# Design review: a minibinder against a bacterial Tyr recombinase domain-containing protein

Target sequence: MDVTSLLSPTGFRILSSAEIEELCEAIHSRDPWFEYYLKFALLTGMRRGETLALTWHDVDLWLNREIIVPDPRQPYYRDPKCRRIPIDEILLGILLDLRSPSRWVFQKTGRRMLGSTVSLFFRELSVQTGITVTSERIRMTYAMNRYLQLRPRSRKDWEILQENLGHRDVSTTRNYFQRHLSELPSHSVN

Starting binder sequence: MSKPEKVKEAMKKAKDKVERVIKKTGKKDSKKRGQHQISQDLILDLQVAYLKGGAEEMIKLIDKELDKIKYKKLRKIFKKLRKELEEVLKE

Folding the sequences together gives this model.
């Protein structure tokens, strides 16, 4: 199912499966490291700052099979738990391929990747392919795919989405999807 | 318990003990911080080893990396893990 053909009220579109495949092919020919970055971001919905701050101490590949998402603004978050993202088999493969002696999950030549380097690469990729690639579009693609997969009905379902997206309040999550779902077909409420 | 469950339990115990030792020995000494990092890296790499080849691969990794761990309390934890893994493989 190609859910990316739908437009938000602001004209914001998510990436389709075909667009993702085309992007991955173009990345692979230029710099396969960024293919890992793109796939990781699509599978986790992590913000760019969170992704680039991720260390191997934040990752549990077997015992709990999860990523503990770092908060670069609030490293000592006393009351609420850091959000956790389960590691599926595809994400596990990516993480195993990225494992290196560096403390950083996303590194090149032993150095932490800079946000500007990531932004520049995706800007150039967007020109090359004609497919707009930004951190915001990638994260929205993750969010919409999770929404369509989960089909939230109950408060618990909305809390799962809230947790996946790292929103502090459930109302933030609901408002996020209201702004972007007006173009989607309505489903029966009963 | 099954063999995979016994290996997982042994690994959970080792991880918890490493974390407890790190918390109790203080964080001011730069030498101890380096030893803490080596031990934390080994905990993660043991998980990778298990995913690649089970307890046998974990034992090989411990044998390769144990000499890098100079702090006695941390060394004892990994030695005990290694022994438990061997015992599981004998069953």

All structures and binding effects described here were predicted by computation, not measured in experiments.

## Helix 2 and the target's H57 and R99

Step 1 assessed Q40L, D41S and L44S; the binder was predicted to outperform the starting design. On helix 2, L40 lay against target H57 as the glutamine had. S41 gave up a salt bridge to target R99, while S44 traded packing against target W56, L61 and R99 for a hydrogen bond to R99. Binder E19 also reached target H57. Leucine may have suited the histidine ring, but these mixed changes did not clearly explain the gain. This design became the parent, the base for subsequent swaps.

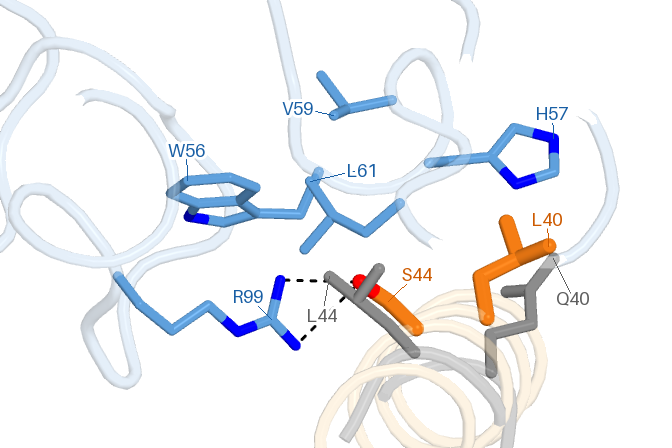
L44S and Q40L, with old side chains in gray, new ones in orange, and target W56, H57, V59, L61 and R99 in blue. Each close-up shows one of several predicted models, with close polar atoms joined by dashes; the text follows the consensus of the predictions, so the two can differ.

## Around the target's D60–L63 loop

Step 2, a quick pass on L40F, Q47N and M58K, seemed to hurt predicted binding badly. The variant could not be placed reliably on the target. In the parent, Q47 hydrogen-bonded to the backbone of target W62 and L63, and M58 rested against W62. Asparagine may have been too short to make those bonds, and lysine less suited to the nonpolar contact.

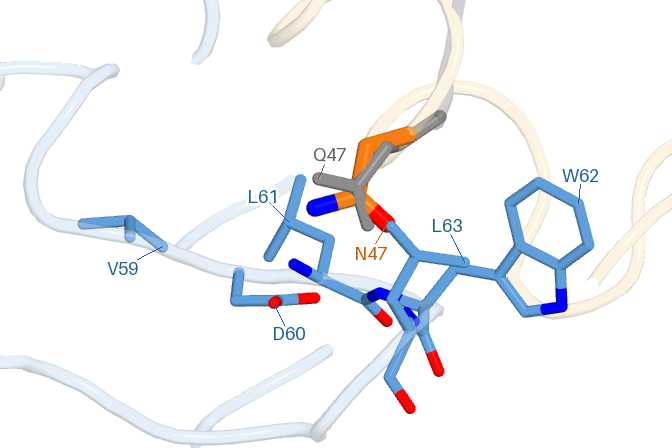
Q47N, overlaid on the parent's pose, with target V59, D60, L61, W62 and L63.

Step 3 flagged K12P, E19N, Q37M and L40K for a possible large loss of modelled affinity. The parent's E19 and L40 had both leaned on target H57, while K12 and Q37 only grazed the target. No dependable complex emerged. Proline could have disrupted helix 1, and lysine replaced a nonpolar partner of H57 with a charged one.

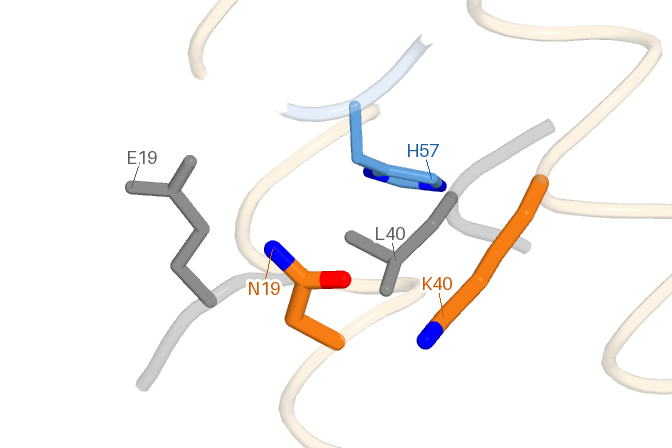
L40K and E19N beside target H57.

Step 4 assessed L40F, Q47R and M58I; the binder was predicted to fall far below the parent, and its placement was uncertain. Arginine can donate hydrogen bonds, but its length may have been a poor fit for the target backbone that binder Q47 engaged. The accompanying swaps could also have disturbed packing at target H57 and W62.

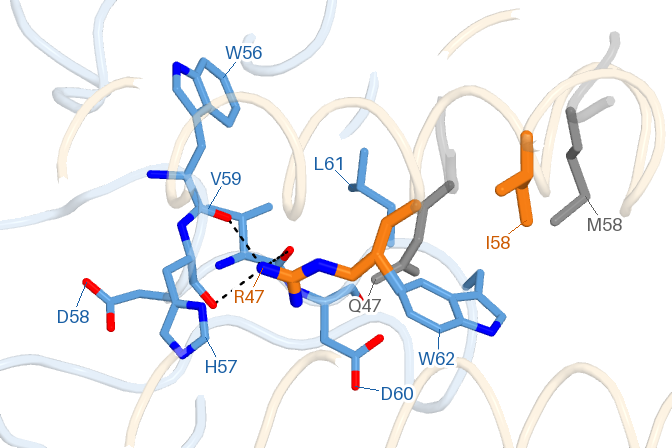
Q47R and M58I with the target stretch from W56 to W62.

In step 5, a quick pass on M11V, K15N and L51I suggested much weaker computed binding. Binder M11 had covered target W62 and L63, L51 had met target L61 and W62, and K15 had made only glancing contact. Beta-branched replacements might have fitted this hydrophobic loop less well, though there was no trustworthy arrangement to inspect.

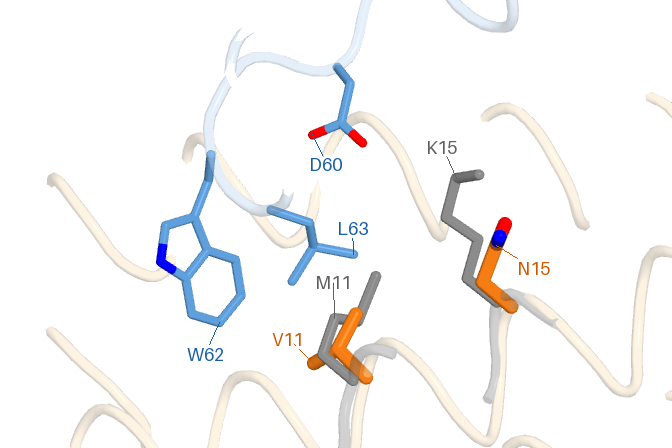
M11V and K15N, overlaid on the parent's pose, with target D60, W62 and L63.

## The helix 2 face toward target W56, R99 and R103

Step 6 flagged P4L, E19V, S39N and S44F for a possible steep drop in predicted affinity. The binding geometry was unresolved. Phenylalanine could not reproduce the hydrogen bond from binder S44 to target R99 and may have been too bulky there. Binder E19's contact with target H57 was also at stake, whereas P4 and S39 had lacked consistent partners.

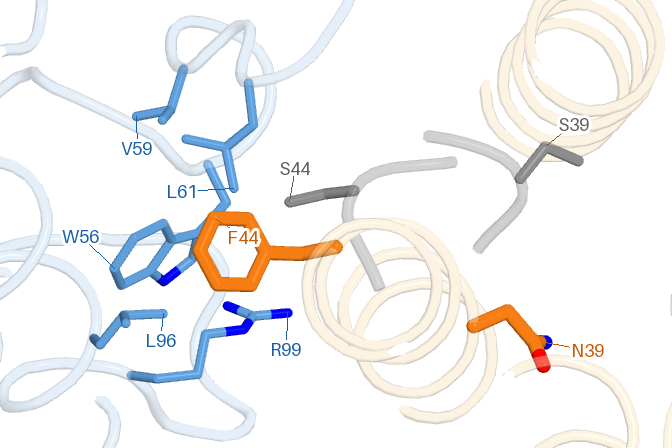
S44F and S39N with target W56, V59, L61, L96 and R99.

Step 7 assessed K23D, Q37D and L51S; the binder was expected to underperform the parent by a wide margin. In the parent, Q37 had skimmed target R103 and K23 had made no lasting contact. With no reliable fit for the variant, one plausible cause was that serine removed the hydrophobic surface binder L51 had offered to target L61 and W62. The aspartates may also have weakened their helices.

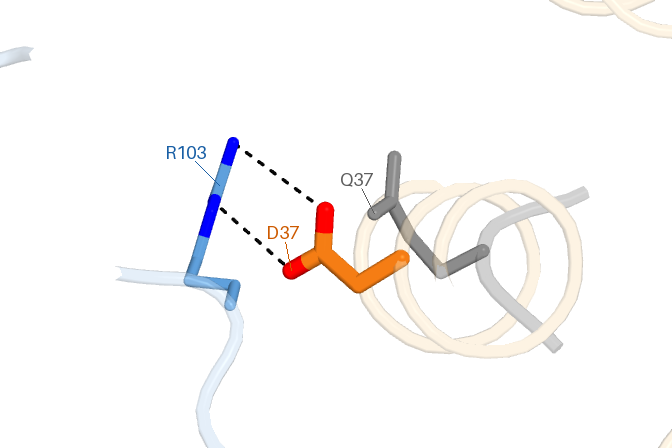
Q37D beside target R103.

## The backbone and side chains of target W62 and L63

Step 8, a quick pass on Q37P, L40D and Q47H, seemed to hurt modelled binding severely. Binder H47 still lay along the target loop, but hydrogen-bonded to the backbone of L61 instead of W62 and L63. Binder D40 scarcely reached target H57, and L51 lost its hold on target L61 and W62. A new salt bridge from binder K15 to target D60 apparently did not compensate, and proline may have strained helix 2.

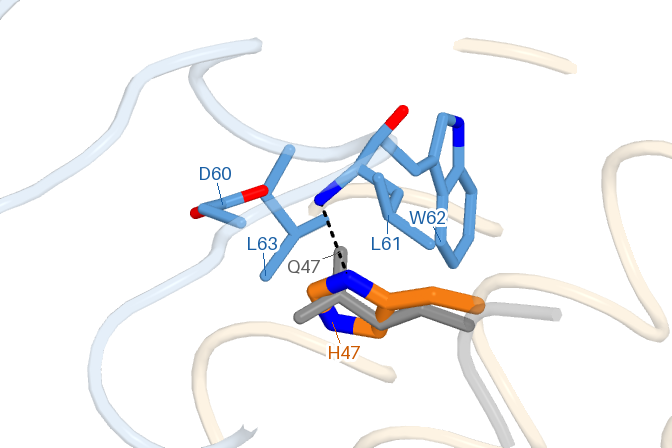
Q47H with target D60, L61, W62 and L63.

Step 9 flagged K12A, R33L, L40S and Q47H for a possible major loss of computed affinity. This time the histidine variant had no credible placement. Binder K12 and R33 had only brushed target L63 and Y76, respectively, so the likelier causes were the smaller side chain facing target H57 and the loss of the glutamine that held the loop backbone.

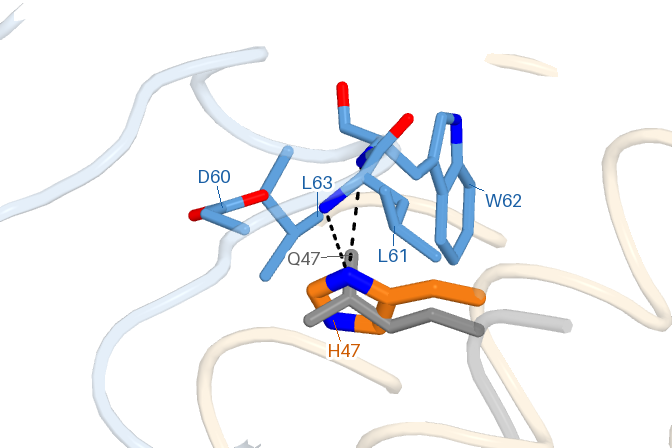
Q47H alongside the target loop from D60 to L63.

Step 10 assessed K8N, K23S and L40M; the binder was predicted to trail the parent by far. The long side chain of binder K8 had rested against target W62 and L63, a contact that a short, polar asparagine might not sustain. Methionine also changed the partner of target H57. The new contacts were too uncertain to separate these possibilities.

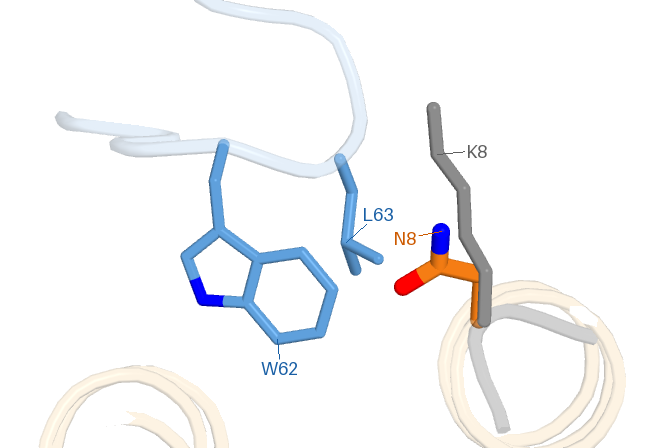
K8N with target W62 and L63.

In step 11, a quick pass on K12W, Y50I and L51I pointed to far poorer predicted binding. Both isoleucines kept their predecessors' partners, I50 at target W62 and I51 at L61 and W62, while W12 remained at the fringe of target L63. Elsewhere, binder M58 lost target W62 and E19 lost target H57. Removing an aromatic ring beside the tryptophan may have mattered, but the contacts did not fully explain so large a drop.

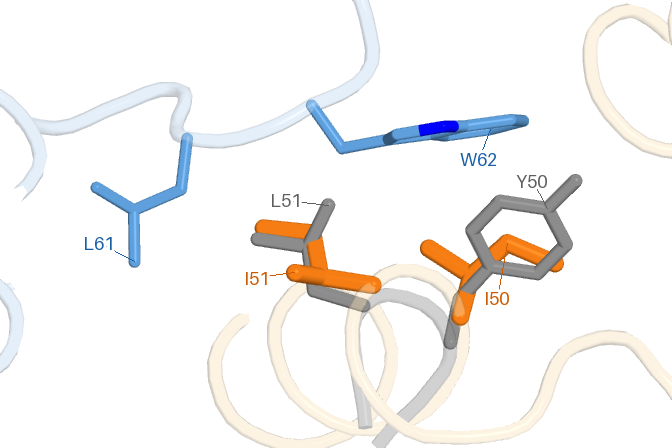
L51I and Y50I with target L61 and W62.

Step 12 flagged K8E, E19R, R33L and Q47L for a possible sharp fall in modelled affinity. No convincing binding mode was found. Leucine has no side-chain amide with which to replace the bonds from binder Q47 to the target backbone. The charge reversals at binder positions 8 and 19, previously against the target loop and H57, could also have contributed. The step 1 design remained the parent.

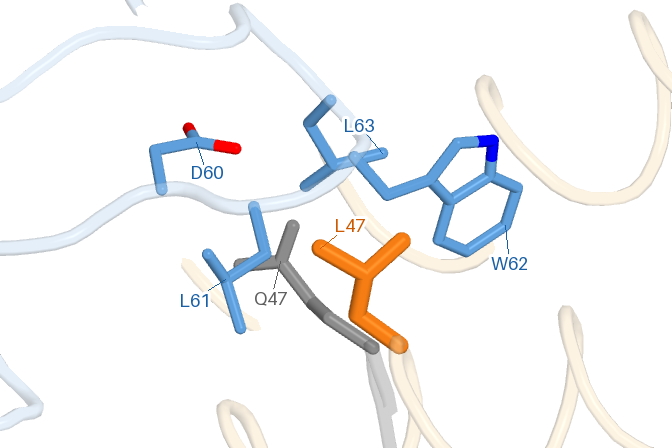
Q47L, overlaid on the parent's pose, with target D60, L61, W62 and L63.

## Helix 1 and the interface rim

Step 13 assessed K15L, K17E, Q37E and S39A; the binder was predicted to outperform the parent. Where binder K15 had grazed target D60 and L63, leucine settled against target L63, Y77 and R78. Binder E19 left target H57 for Y77 and R78, forming a salt bridge with the arginine. Binder E37 lightly touched target H57 and R103, while E17 and A39 had no regular partners. The wider helix 1 contact may have driven the gain, although no swap was isolated. All four were carried forward.

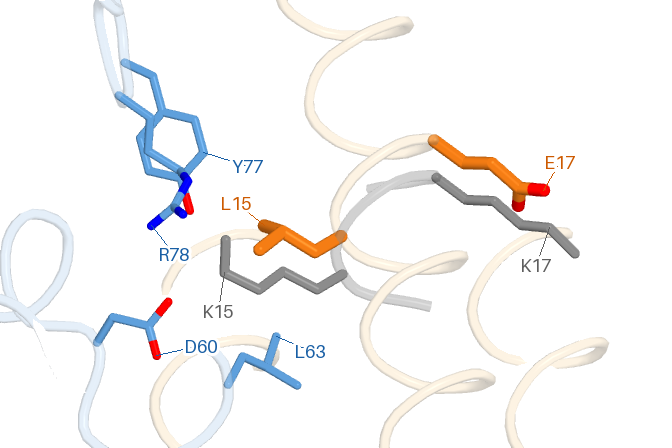
K15L and K17E with target D60, L63, Y77 and R78.

## The patch around target L61 and R99

Step 14, a quick pass on K31S, V48I and E57G, seemed to hurt predicted binding. Binder I48 kept valine's contact with target R99 and added L61, and binder S41 gained a hydrogen bond to target H57. These contacts did not account for the loss. Binder positions 31 and 57 had no stable target contact before or after, but glycine may have destabilized helix 3. The parent was retained.

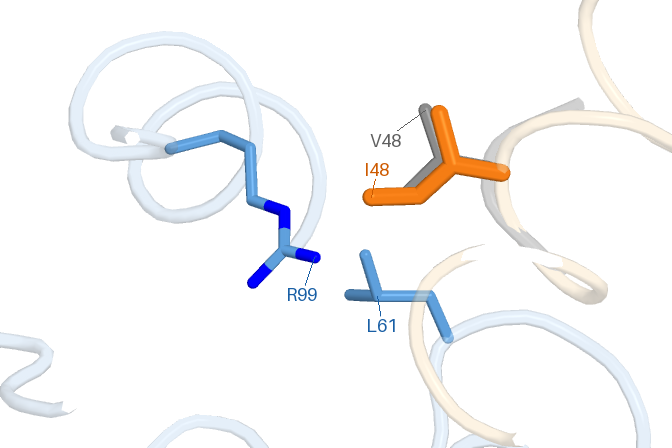
V48I with target L61 and R99.

Step 15 flagged L15K, S44V and V48I for a possible gain in computed affinity. Binder V44 exchanged serine's hydrogen bond for packing against target W56 and R99, I48 reached target L61 and L96 as well as R99, and S41 now hydrogen-bonded to R99. The restored K15 lay against target L63, while helix 1 lost its contacts with target Y77 and R78. Better nonpolar filling along helix 2 may have outweighed that loss, though V48I had also appeared in the weaker step 14 variant and could not be credited alone. This design became the parent.

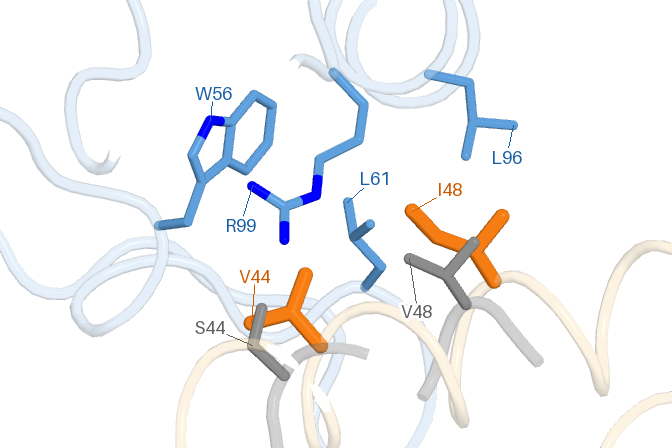
V48I and S44V with target W56, L61, L96 and R99.

## The target loop and the arginine contacts

Step 16 assessed K8R, M11E, E37S and S41T; the binder was predicted to underperform the parent greatly and could not be positioned with confidence. Glutamate put a charge where binder M11 had met target W62 and L63, probably a poor match for those hydrophobic side chains. Serine could not keep the parent's salt bridge from E37 to target R103. The milder swaps at binder positions 8 and 41 also altered contacting residues. None was kept.

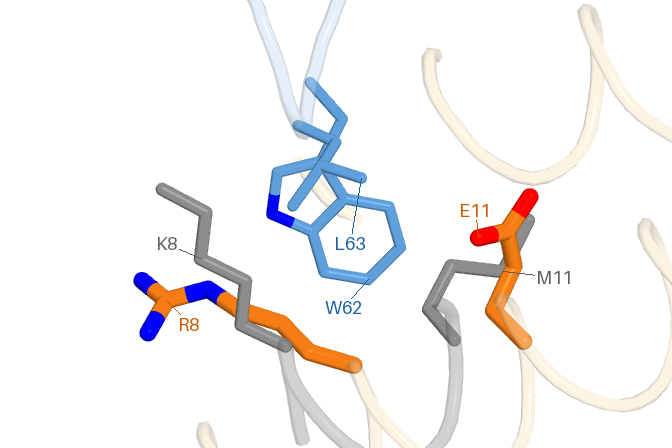
K8R and M11E with target W62 and L63.

## The interface as a whole

The best design came from step 15 and was predicted to bind far better than the start. It carried K17E, Q37E, S39A, Q40L, D41S, L44V and V48I.

Final binder sequence: MSKPEKVKEAMKKAKDEVERVIKKTGKKDSKKRGQHEIALSLIVDLQIAYLKGGAEEMIKLIDKELDKIKYKKLRKIFKKLRKELEEVLKE

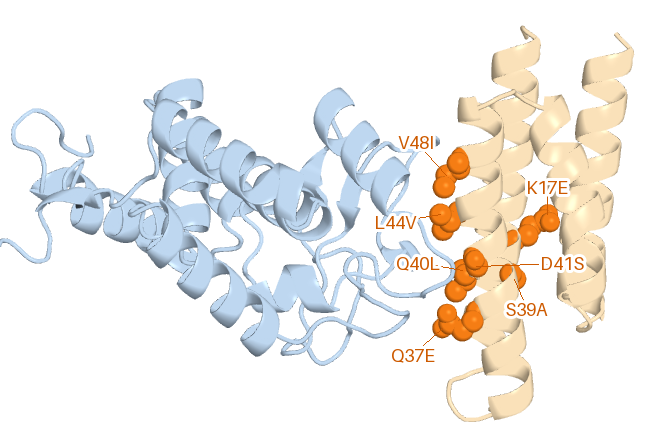
The final complex, with the target in pale blue, the binder in pale orange, and side chains that differ from the start as orange spheres.

The predictions favored a binder that enclosed target W62 and L63, using V7, K8, M11, K12 and K15 from helix 1 and aromatic Y50 and aliphatic L51 from helix 2. Glutamine at binder position 47 supplied hydrogen bonds to the loop's backbone. Every variant that replaced Q47, L51 or the acquired L40 fared far worse in the predictions, although each also carried other swaps.

Along the rest of helix 2, the favored combination placed leucine at 40 against target H57, a compact valine at 44 against W56 and R99, and isoleucine at 48 against L61, L96 and R99. Polar residues met the target arginines: binder S41 and D45 at R99, and E37 at R103.

The predictions argued against combinations that put short polar or acidic residues at binder positions 8, 11 or 51, phenylalanine at 44, or proline or glycine within the helices. Even modest changes of shape around target W62, such as M11V and L51I, appeared only in variants with much weaker predicted binding.